The target is a calcium-binding protein from Actinomycetes, or possibly one domain of it.

Target sequence: MTRRRGLLAATSVVLLAGCAAGQTWAEGSEHEGWRVVFDGHGSVRPDDGAVVLEPRSAASADVTHGGLVVTTQAYPAGTDLAITARTEEQLRQGEPNPWEVAWVLWNYEDPEHFYAVVLKPNGWEVSKQDPAYRGNQRFLASGTEPRFPIGPDYRVEVAQTDGVMAVSVDGEPLVEVTDSERPYTEGSVGLYTEDARVRFEGLQTTR

Starting minibinder sequence: MKKTVRVVARVLFGKVKVVEVEVEEDETLEKIAEAVVEKLDDVEDYEIERLDDGVVLYVEYKDGSSLAFKI

Computed backbone of the complex, before any changes:
């Protein structure tokens, strides 16, 4: 018996304290294949296999707190994804904005280059962040129907074939779009919200 | 009959800009966008893009900053 091996075993017991389930993930850290880009002055935490983003609620109309979490893995062109997204509660004091919900991002390079689908109580949108456009964004498609109430889970699927991005929700087609200007073909999957508590789980990717 | 339309710009990680305009009940979305521009100071240029179910107003200010309003 050596004291050195016994000390290593005691060190292993200390690591069990780091298994505090539900402990928040620090901004800038990597956990379980995710990187916390912004925590929104609030929290990002695991919960029973899900990732929960809860930025600190904004108290005035001219303030926004955003949470952003991305896969540490970048996926090659033509990768399909599926993920369950849920907006648990809109947190803004007063009247929330309809986009203050769970967002699913794909082909993420950085906070200025990605695609997003946003399922809102008043409709939906598919957009890109691209600093070549005024306002740093271009809306690729949107609709006032169907509508996506706060609370339910939505299974979001994005299929990418030959530059066509097909978005489905709960097995029903939502939209097919093509980006004709500076398309993004590869990158990470992202989880995003503004001023809402949101939950994501069950990411699946297929090439 | 007139109505007040609340139009909101979103800037990721930035401030929310809210503009309220009074327009005729059956006013077109393009004219609502133009009414929004008339409420803004220091606009250098703007563009109205049609989508299947609405318009986007893109605004460039004289200082080079920009916003987009979904209407």
């Amino acid at each position: 018996m050596t004291r050195r091996r016994g000390l290593l075993a005691a060190t292993s017991v200390v690591l069990l304290a780091g298994c505090a389930a539900g402990q928040t993930w620090a901004e800038g850290s990597e956990h379980e294949g995710w990187r916390v880009v912004f925590d929104g002055h609030g929290s990002v935490r695991p919960d029973d296999g899900a990732v929960v983003l809860e930025p600190r609620s904004a108290a005035s109309a001219d303030v926004t707190h955003g949470g952003l979490v991305v896969t540490t893995q970048a996926y090659p062109a033509g990768t399909d994804l599926a993920i369950t997204a849920r907006t648990e509660e809109q947190l803004r004091q007063g009247e929330p904005n309809p986009w203050e919900v769970a967002w699913v991002l794909w082909n993420y390079e950085d906070p200025e280059h990605f695609y997003a689908v946003v399922l809102k109580p008043n409709g939906w949108e598919v957009s890109k962040q691209d600093p070549a456009y005024r306002g740093n964004q271009r809306f690729l498609a949107s609709g006032t129907e169907p509508r996506f109430p706060i609370g339910p889970d939505y299974r979001v699927e994005v299929a990418q074939t030959d530059g066509v991005m097909a978005v489905s929700v709960d097995g029903e087609p939502l939209v097919e779009v093509t980006d004709s200007e500076r398309p993004y073909t590869e990158g990470s999957v992202g989880l995003y919200t503004e001023d809402a508590r949101v939950r994501f789980e069950g990411l699946q990717t297929t090439r | 009959m007139k109505k007040t339309v609340r139009v909101v710009a979103r800037v990721l990680f930035g401030k929310v800009k809210v503009v309220e305009v009074e327009v005729e009940e059956d006013e077109t979305l393009e004219k609502i966008a133009e009414a929004v521009v008339e409420k803004l100071d220091d606009v250098e240029d703007y563009e109205i893009e049609r989508l299947d179910d609405g318009v986007v107003l893109y605004v460039e200010y004289k200082d080079g900053s920009s916003l987009a309003f979904k209407i």

The structures and binding effects described here may be plausible, but all are computed and none is measured.

The first variant makes the swaps D52P and A68V in the binder, and it ranks better than the start. The starting design cannot be placed reliably on the target, so there are no old contacts to compare. Now the binder's P52, in a loop, grazes target S142, while its V68, on strand 5, rests against target G135. Proline may stiffen the loop, and valine may fill space beside a glycine, but their contributions cannot be separated. This variant becomes the parent, the design on which further swaps are made and judged.

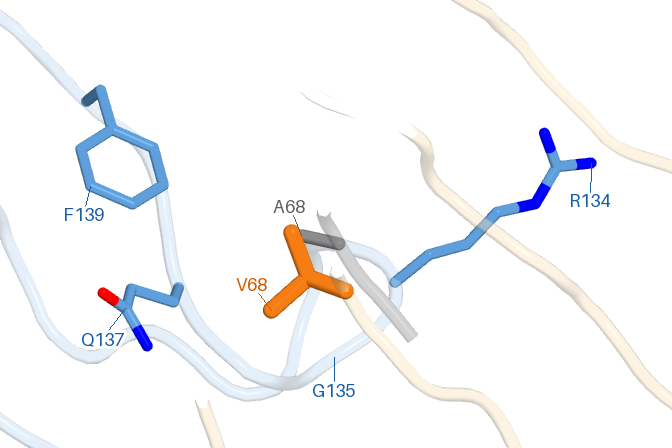
Binder swap A68V with target R134, G135, Q137 and F139, showing the old side chain in gray, the new one in orange and the target's residues in blue. Each close-up shows one of several predicted models, with close polar atoms joined by dashes; a bond that most other predictions lack is treated as absent in the text.

With R10E and E49D, the predicted effect is negative. The parent's loop residue R10 lies against target W99 and F139, forms a salt bridge with E125 and hydrogen-bonds to Q137. Glutamate keeps the aromatic contacts, but loses the bonds to Q137 and brings a negative charge close to target E125, a likely source of repulsion. On strand 3, binder position 49 only brushes target R138 with either acid. Neither swap is kept.

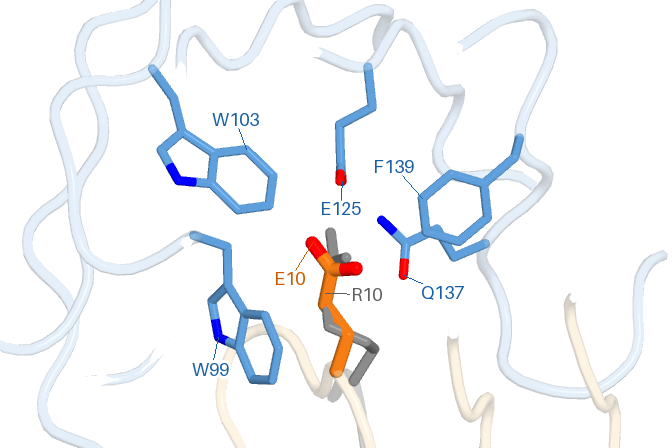
Binder swap R10E among target W99, W103, E125, Q137 and F139.

Pairing K15E with V16R gives a predicted gain. Binder position 15 goes from no lasting contact to a light touch on target D62. More happens next door in the same loop, where V16 merely leaned on that aspartate. Arginine adds a backbone hydrogen bond with target D62, a hydrogen bond to T64 and salt bridges to E100 and E194, which plausibly outweigh the nearby positive charge of target R92. The backbone of binder L12 also gains a hydrogen bond to target Y192. Both swaps pass into the new parent.

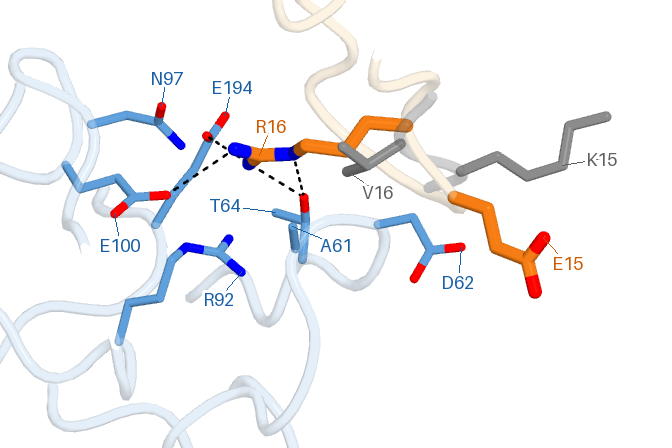
Binder swaps V16R and K15E with target D62, T64, R92, E100 and E194.

The variant carrying R10H and R16L comes out behind in the prediction. The binder's H10 contacts target W99 and W103 and hydrogen-bonds to Q137 and E194, but gives up arginine's salt bridge to E125 and its contact with F139. Binder L16 holds on to target D62 alone, losing T64, E100 and E194. Removing positive charge from an acidic stretch of the target may be the cost, though either swap could be responsible. The parent stays.

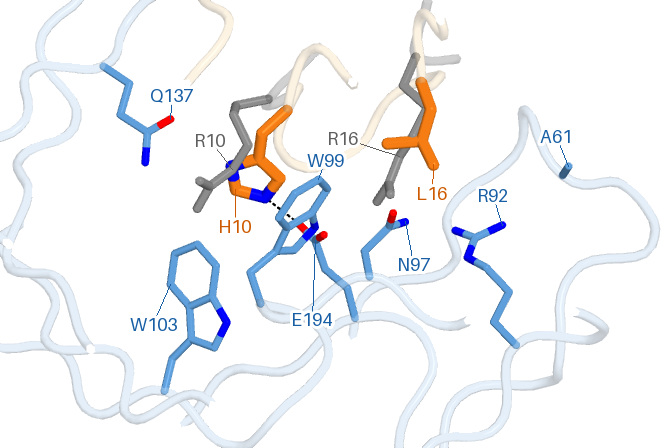
Binder swaps R16L and R10H with target R92, W99, W103, Q137 and E194.

When R16K is combined with D45G, the modelled interaction gets weaker. Lysine reproduces most of what the binder's R16 does, including the salt bridge to target E194, but misses E100. On strand 3, glycine removes the salt bridge between binder D45 and target R134, and binder E60 stops packing against that arginine too. Glycine also tends to destabilize strands, so the loss may reflect a looser sheet as well as the missing charge pairs. Both swaps are dropped.

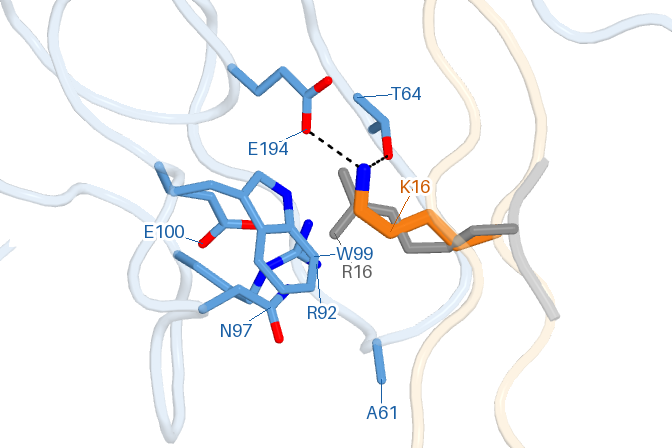
Binder swap R16K beside target T64, R92, W99, E100 and E194.

Next come L12G and E60Y, which together rank far worse. In the parent, loop residue L12 nestles among target W103, F114, Q129 and Y192, while binder E60, on strand 4, forms a salt bridge with target R134. The variant has no dependable placement on the target, so its contacts cannot be read. Glycine would leave a largely aromatic pocket empty and tyrosine would remove a charge pair, and either could contribute. The parent is unchanged.

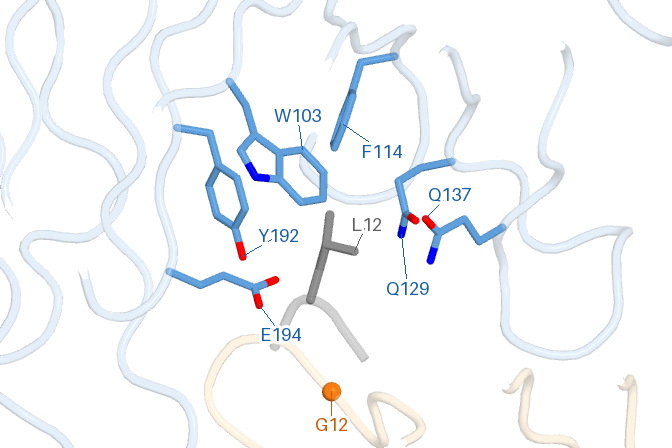
Binder swap L12G, laid onto the parent's pose, with target W103, F114, Q129 and Y192.

R10Y together with E60Q brings a large predicted loss. Tyrosine at binder position 10 seems well accommodated, touching target W99, W103, Q137 and F139 and hydrogen-bonding to E125. The binder's Q60 still lies along target R134. Each swap, however, replaces a salt bridge with a neutral contact, which suggests that broader packing does not make up for charge at one or both sites. Neither is carried forward.

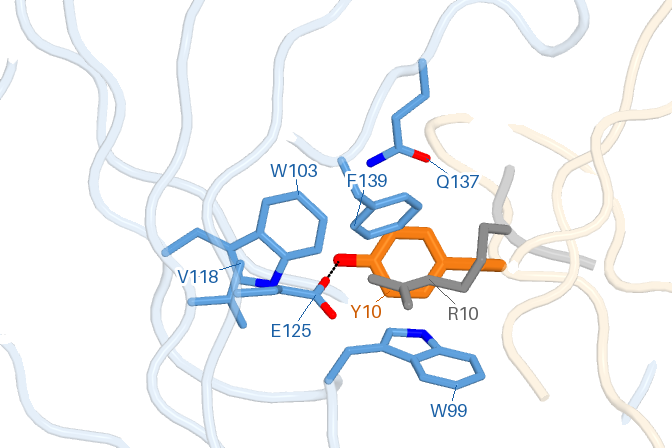
Binder swap R10Y with target W99, W103, V118, E125, Q137 and F139.

A variant with L12T and E60L falls far behind in the prediction. The binder's T12 keeps its packing and backbone hydrogen bond with target Y192, but no longer reaches W103, F114 or Q129. Leucine at binder position 60 touches target R134 without being able to pair with its charge. An underfilled pocket and a missing salt bridge are both reasonable explanations, and the parent stands.

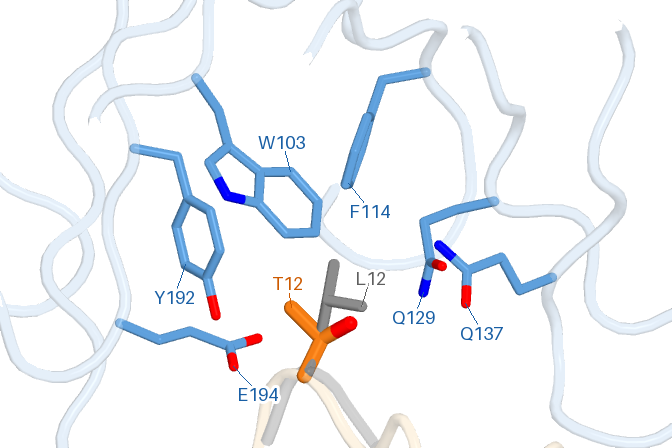
Binder swap L12T among target W103, F114, Q129 and Y192.

The swaps R6K and R16S leave the ranking about the same. On strand 1, binder R6 only skims target A61 and N97, and lysine makes no persistent contact. Serine at binder position 16 keeps the packing and backbone bond with target D62 but sheds the links to T64, E100 and E194. New contacts may compensate: binder R10 and V68 engage target Q137, and binder L51 meets target F139. The salt bridges of R16 therefore look dispensable in at least this setting. The parent is retained.

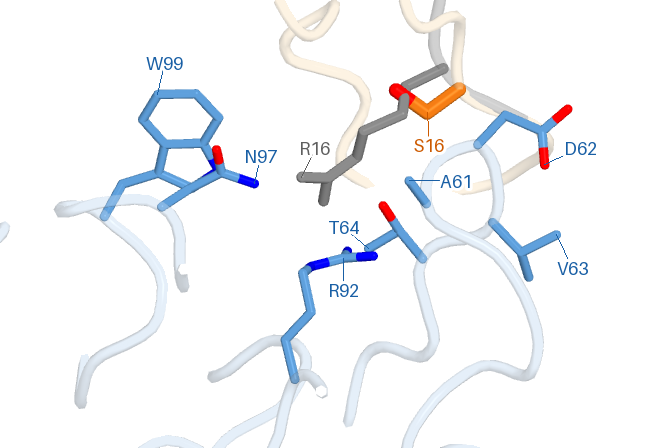
Binder swap R16S near target A61, D62, V63, T64 and R92.

For E15R with E60M, the predicted effect is negative. The binder's R15 turns a glancing contact with target D62 into packing and a salt bridge, which looks favorable in itself. Meanwhile, binder M60 stays against target R134 but loses the salt bridge. The simplest reading is that the charge pair at position 60 is worth more than the new one, although neither swap is tested alone. Both are set aside.

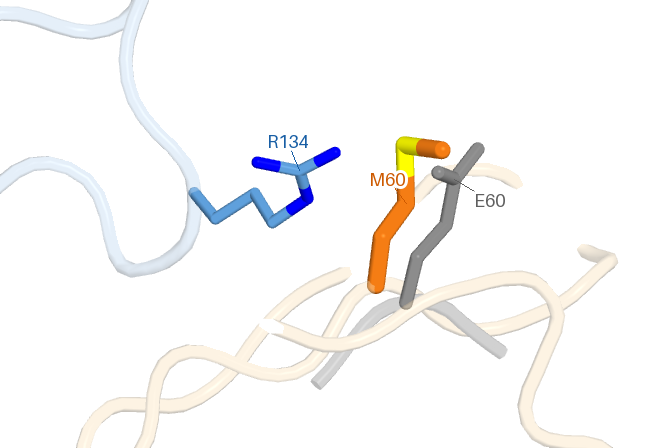
Binder swap E60M next to target R134.

Introducing V11T and E20D produces a large predicted gain. The binder's V11 has only marginal contact with target T64 and E194, whereas T11 sits against target G135. Alongside it, binder R10 gains a backbone hydrogen bond to target Q137 and comes near K120, while binder L12 loses its backbone bond to target Y192. Binder D45 also adds packing against target R134. Position 20, on the binder's strand 2, has no steady partner before or after. A resettling of the loop around T11 is a plausible cause, but these modest changes do not fully explain so large an effect. This variant becomes the parent.

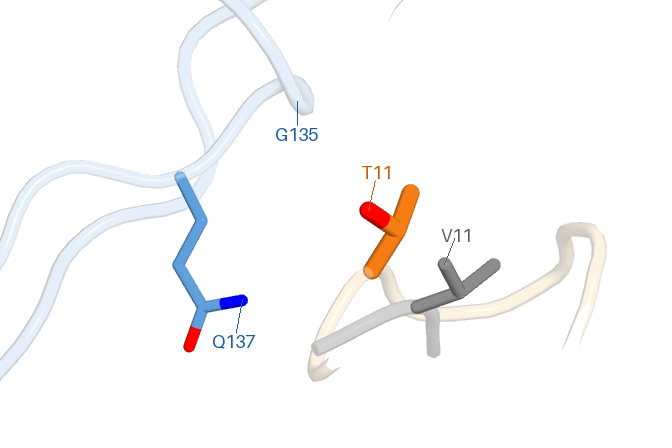
Binder swap V11T with target G135 and Q137.

With D45S and Y58D, the prediction is essentially unchanged. Serine at binder position 45 trades the salt bridge to target R134 for a hydrogen bond. On strand 4, binder D58 still contacts target R134 but lacks tyrosine's packing and hydrogen bond with R138. Both positions appear to have some latitude, perhaps because R134 remains engaged and the binder still presents an acid near it. The parent keeps D45 and Y58.

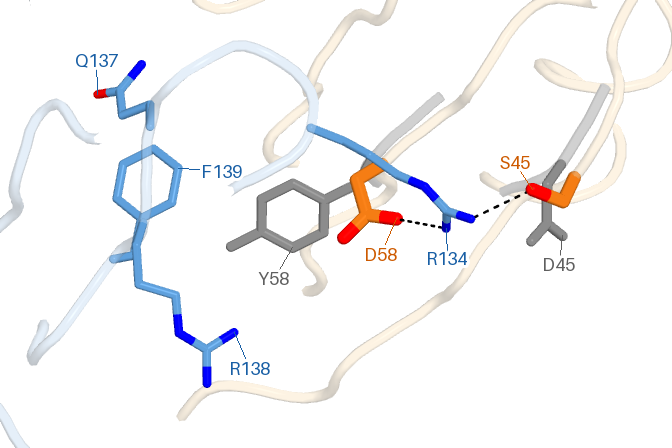
Binder swaps Y58D and D45S with target R134, Q137, R138 and F139.

The combination of P52T and S66H ranks far worse. Binder position 52 remains at the fringe of target S142. On strand 5, histidine preserves serine's contact with target R134 and its hydrogen bond to the G135 backbone, and adds packing against G135 and N136. The visible losses lie elsewhere, as binder R10 drops its backbone bond to target Q137 and binder L12 leaves target Y192. A bulkier residue at 66 or a more flexible loop at 52 might shift the binder, but the local contacts do not settle the matter. The swaps are discarded.

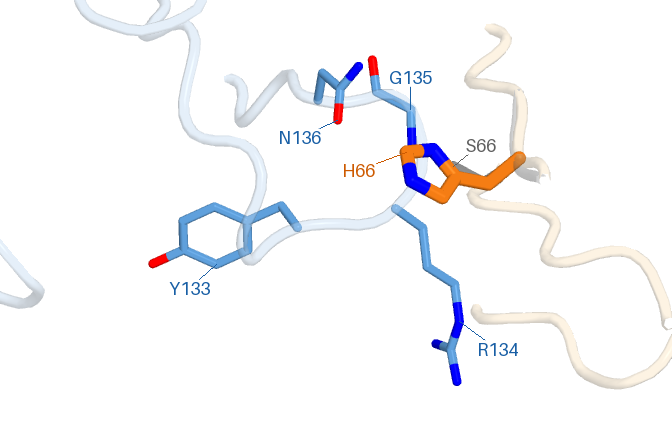
Binder swap S66H beside target Y133, R134, G135 and N136.

After A9G and L51M, the modelled interaction gets much weaker. Glycine removes the faint contact of binder A9 with target W99, while methionine on strand 3 keeps leucine's contact with target F139 and extends to A141. More telling may be the binder's R10, which loses both its packing against target F139 and its backbone bond to Q137. A glycine immediately before it could loosen the loop, although the methionine cannot be ruled out. The parent remains as it is.

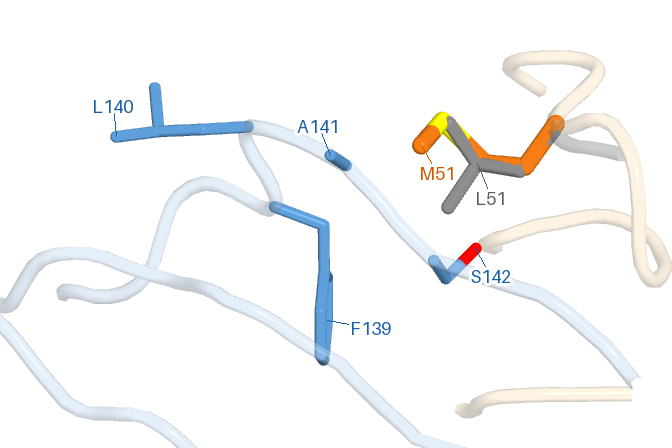
Binder swap L51M along target F139, L140, A141 and S142.

F13G paired with R16Q comes out far behind in the prediction. The parent's F13 extends from its loop to a hydrophobic patch formed by target F38, P111, F114 and Y192. Glycine gives up that packing and instead makes backbone hydrogen bonds to target Y192 and E194. Binder Q16 loses the salt bridge to target E194 but hydrogen-bonds with A61, D62 and N97. Since a variant with serine at 16 holds level, the missing phenyl ring is the likelier cause. Neither swap is adopted.

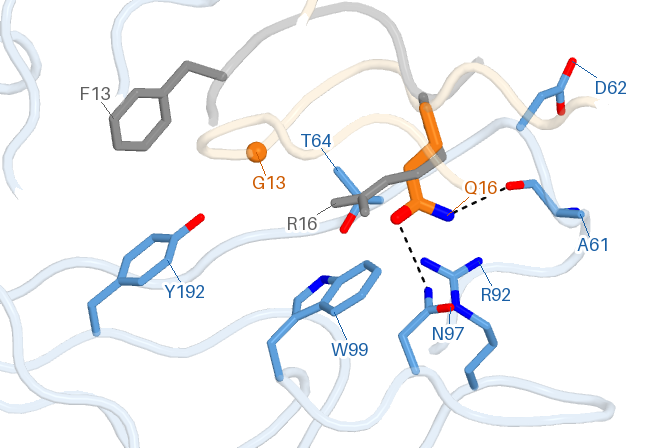
Binder swaps R16Q and F13G with target A61, D62, T64, N97 and Y192.

R16V and P52D restore the starting residues at both positions, and the predicted effect is strongly negative. The binder's V16 still touches target D62 and T64, but without the hydrogen bond to T64 or the salt bridge to E194. Its D52 grazes target S142 just as proline does, so any cost there may come from loop shape or added negative charge. Elsewhere, binder T11 loses target G135 and binder V18 loses target D62, suggesting a wider shift in fit. R16 and P52 stay in the parent.

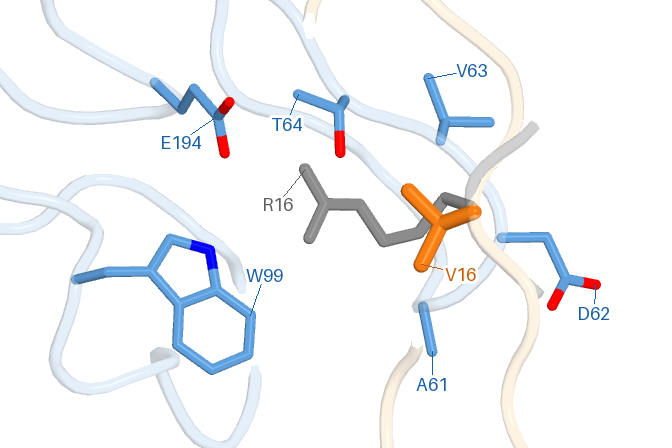
Binder swap R16V with target D62, V63, T64, W99 and E194.

The variant with L12N and R16M shows a large predicted loss. Asparagine at binder position 12 hydrogen-bonds to target Q129 but forfeits leucine's packing against W103, Q129 and Y192. Binder M16 spreads over target D62, V63, T64 and W99, with no charge to offer E194. The binder's R10 and T11 also lose their holds on target Q137 and G135, respectively. As with glycine and threonine, the result fits a need for hydrophobic bulk at position 12, though each case includes a second swap. The parent is kept.

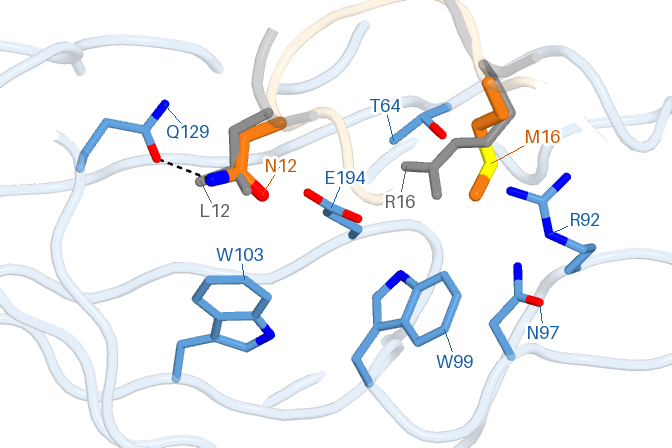
Binder swaps R16M and L12N with target T64, W99, W103, Q129 and E194.

With R10F and E60D, the design ranks far worse. The parent's R10 combines packing against target W99 and F139 with a salt bridge to E125, and its E60 pairs with target R134. No trustworthy arrangement of the complex emerges for the variant, so any explanation rests on chemistry. Phenylalanine cannot pair with an acid, and aspartate keeps glutamate's charge but may be too short to reach its partner. Neither swap is taken up.

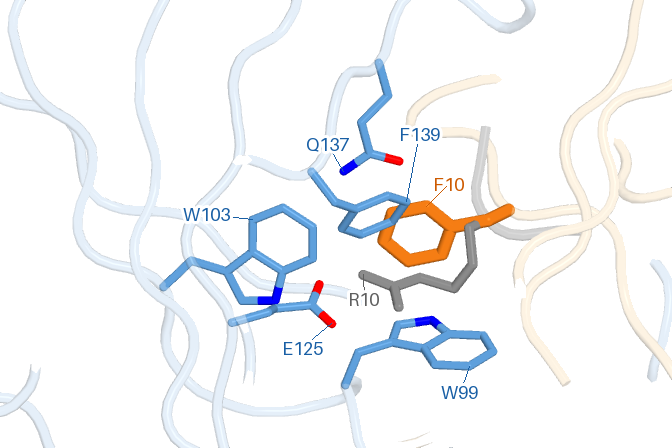
Binder swap R10F among target W99, W103, E125, Q137 and F139.

The best design overall is the parent carrying V11T, K15E, V16R, E20D, D52P and A68V. It ranks far better than the start, and its interface is predicted with confidence.

Final sequence: MKKTVRVVARTLFGERKVVDVEVEEDETLEKIAEAVVEKLDDVEDYEIERLPDGVVLYVEYKDGSSLVFKI

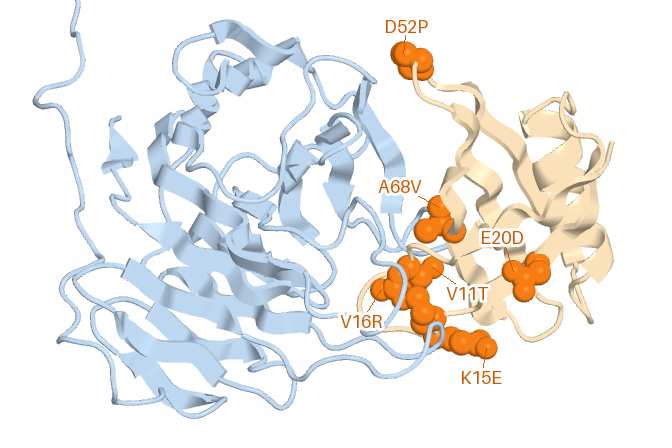
The whole final complex, with the target in pale blue, the binder in pale orange and the side chains that differ from the start as orange spheres.

The predictions favor a binder whose loop at positions 10 to 16 meets the target's aromatic and acidic residues with both hydrophobic bulk and positive charge. Because the swaps come in pairs, each single-position preference is an inference. Binder position 10 does best with arginine, which can lie against target W99 and F139 while pairing with E125. Position 12 favors leucine for the pocket at target W103, Q129 and Y192, and position 13 favors phenylalanine for the patch at target F38, P111, F114 and Y192. Threonine at binder position 11, against target G135, accompanies the largest predicted gain. Arginine at 16 suits target D62, T64 and E194, although a variant with serine there ranks about the same.

On the binder's sheet, the predictions favor glutamate at 60 opposite target R134, supported by a polar residue at 45 and a small one, serine, at 66. In the final model, binder V68 covers target G135, binder L51 and V56 cover target F139, and binder K70 pairs with target E125. Proline is favored in the loop at 52 despite making little contact, while positions 6 and 58 show some room for change. The changes to avoid are an acidic or neutral residue at 10, a small or polar one at 12, glycine at 9, 13 or 45, and a neutral or shorter side chain at 60. Added contacts alone are a poor guide on this target, since several variants gain packing or hydrogen bonds and still come out far behind in the prediction.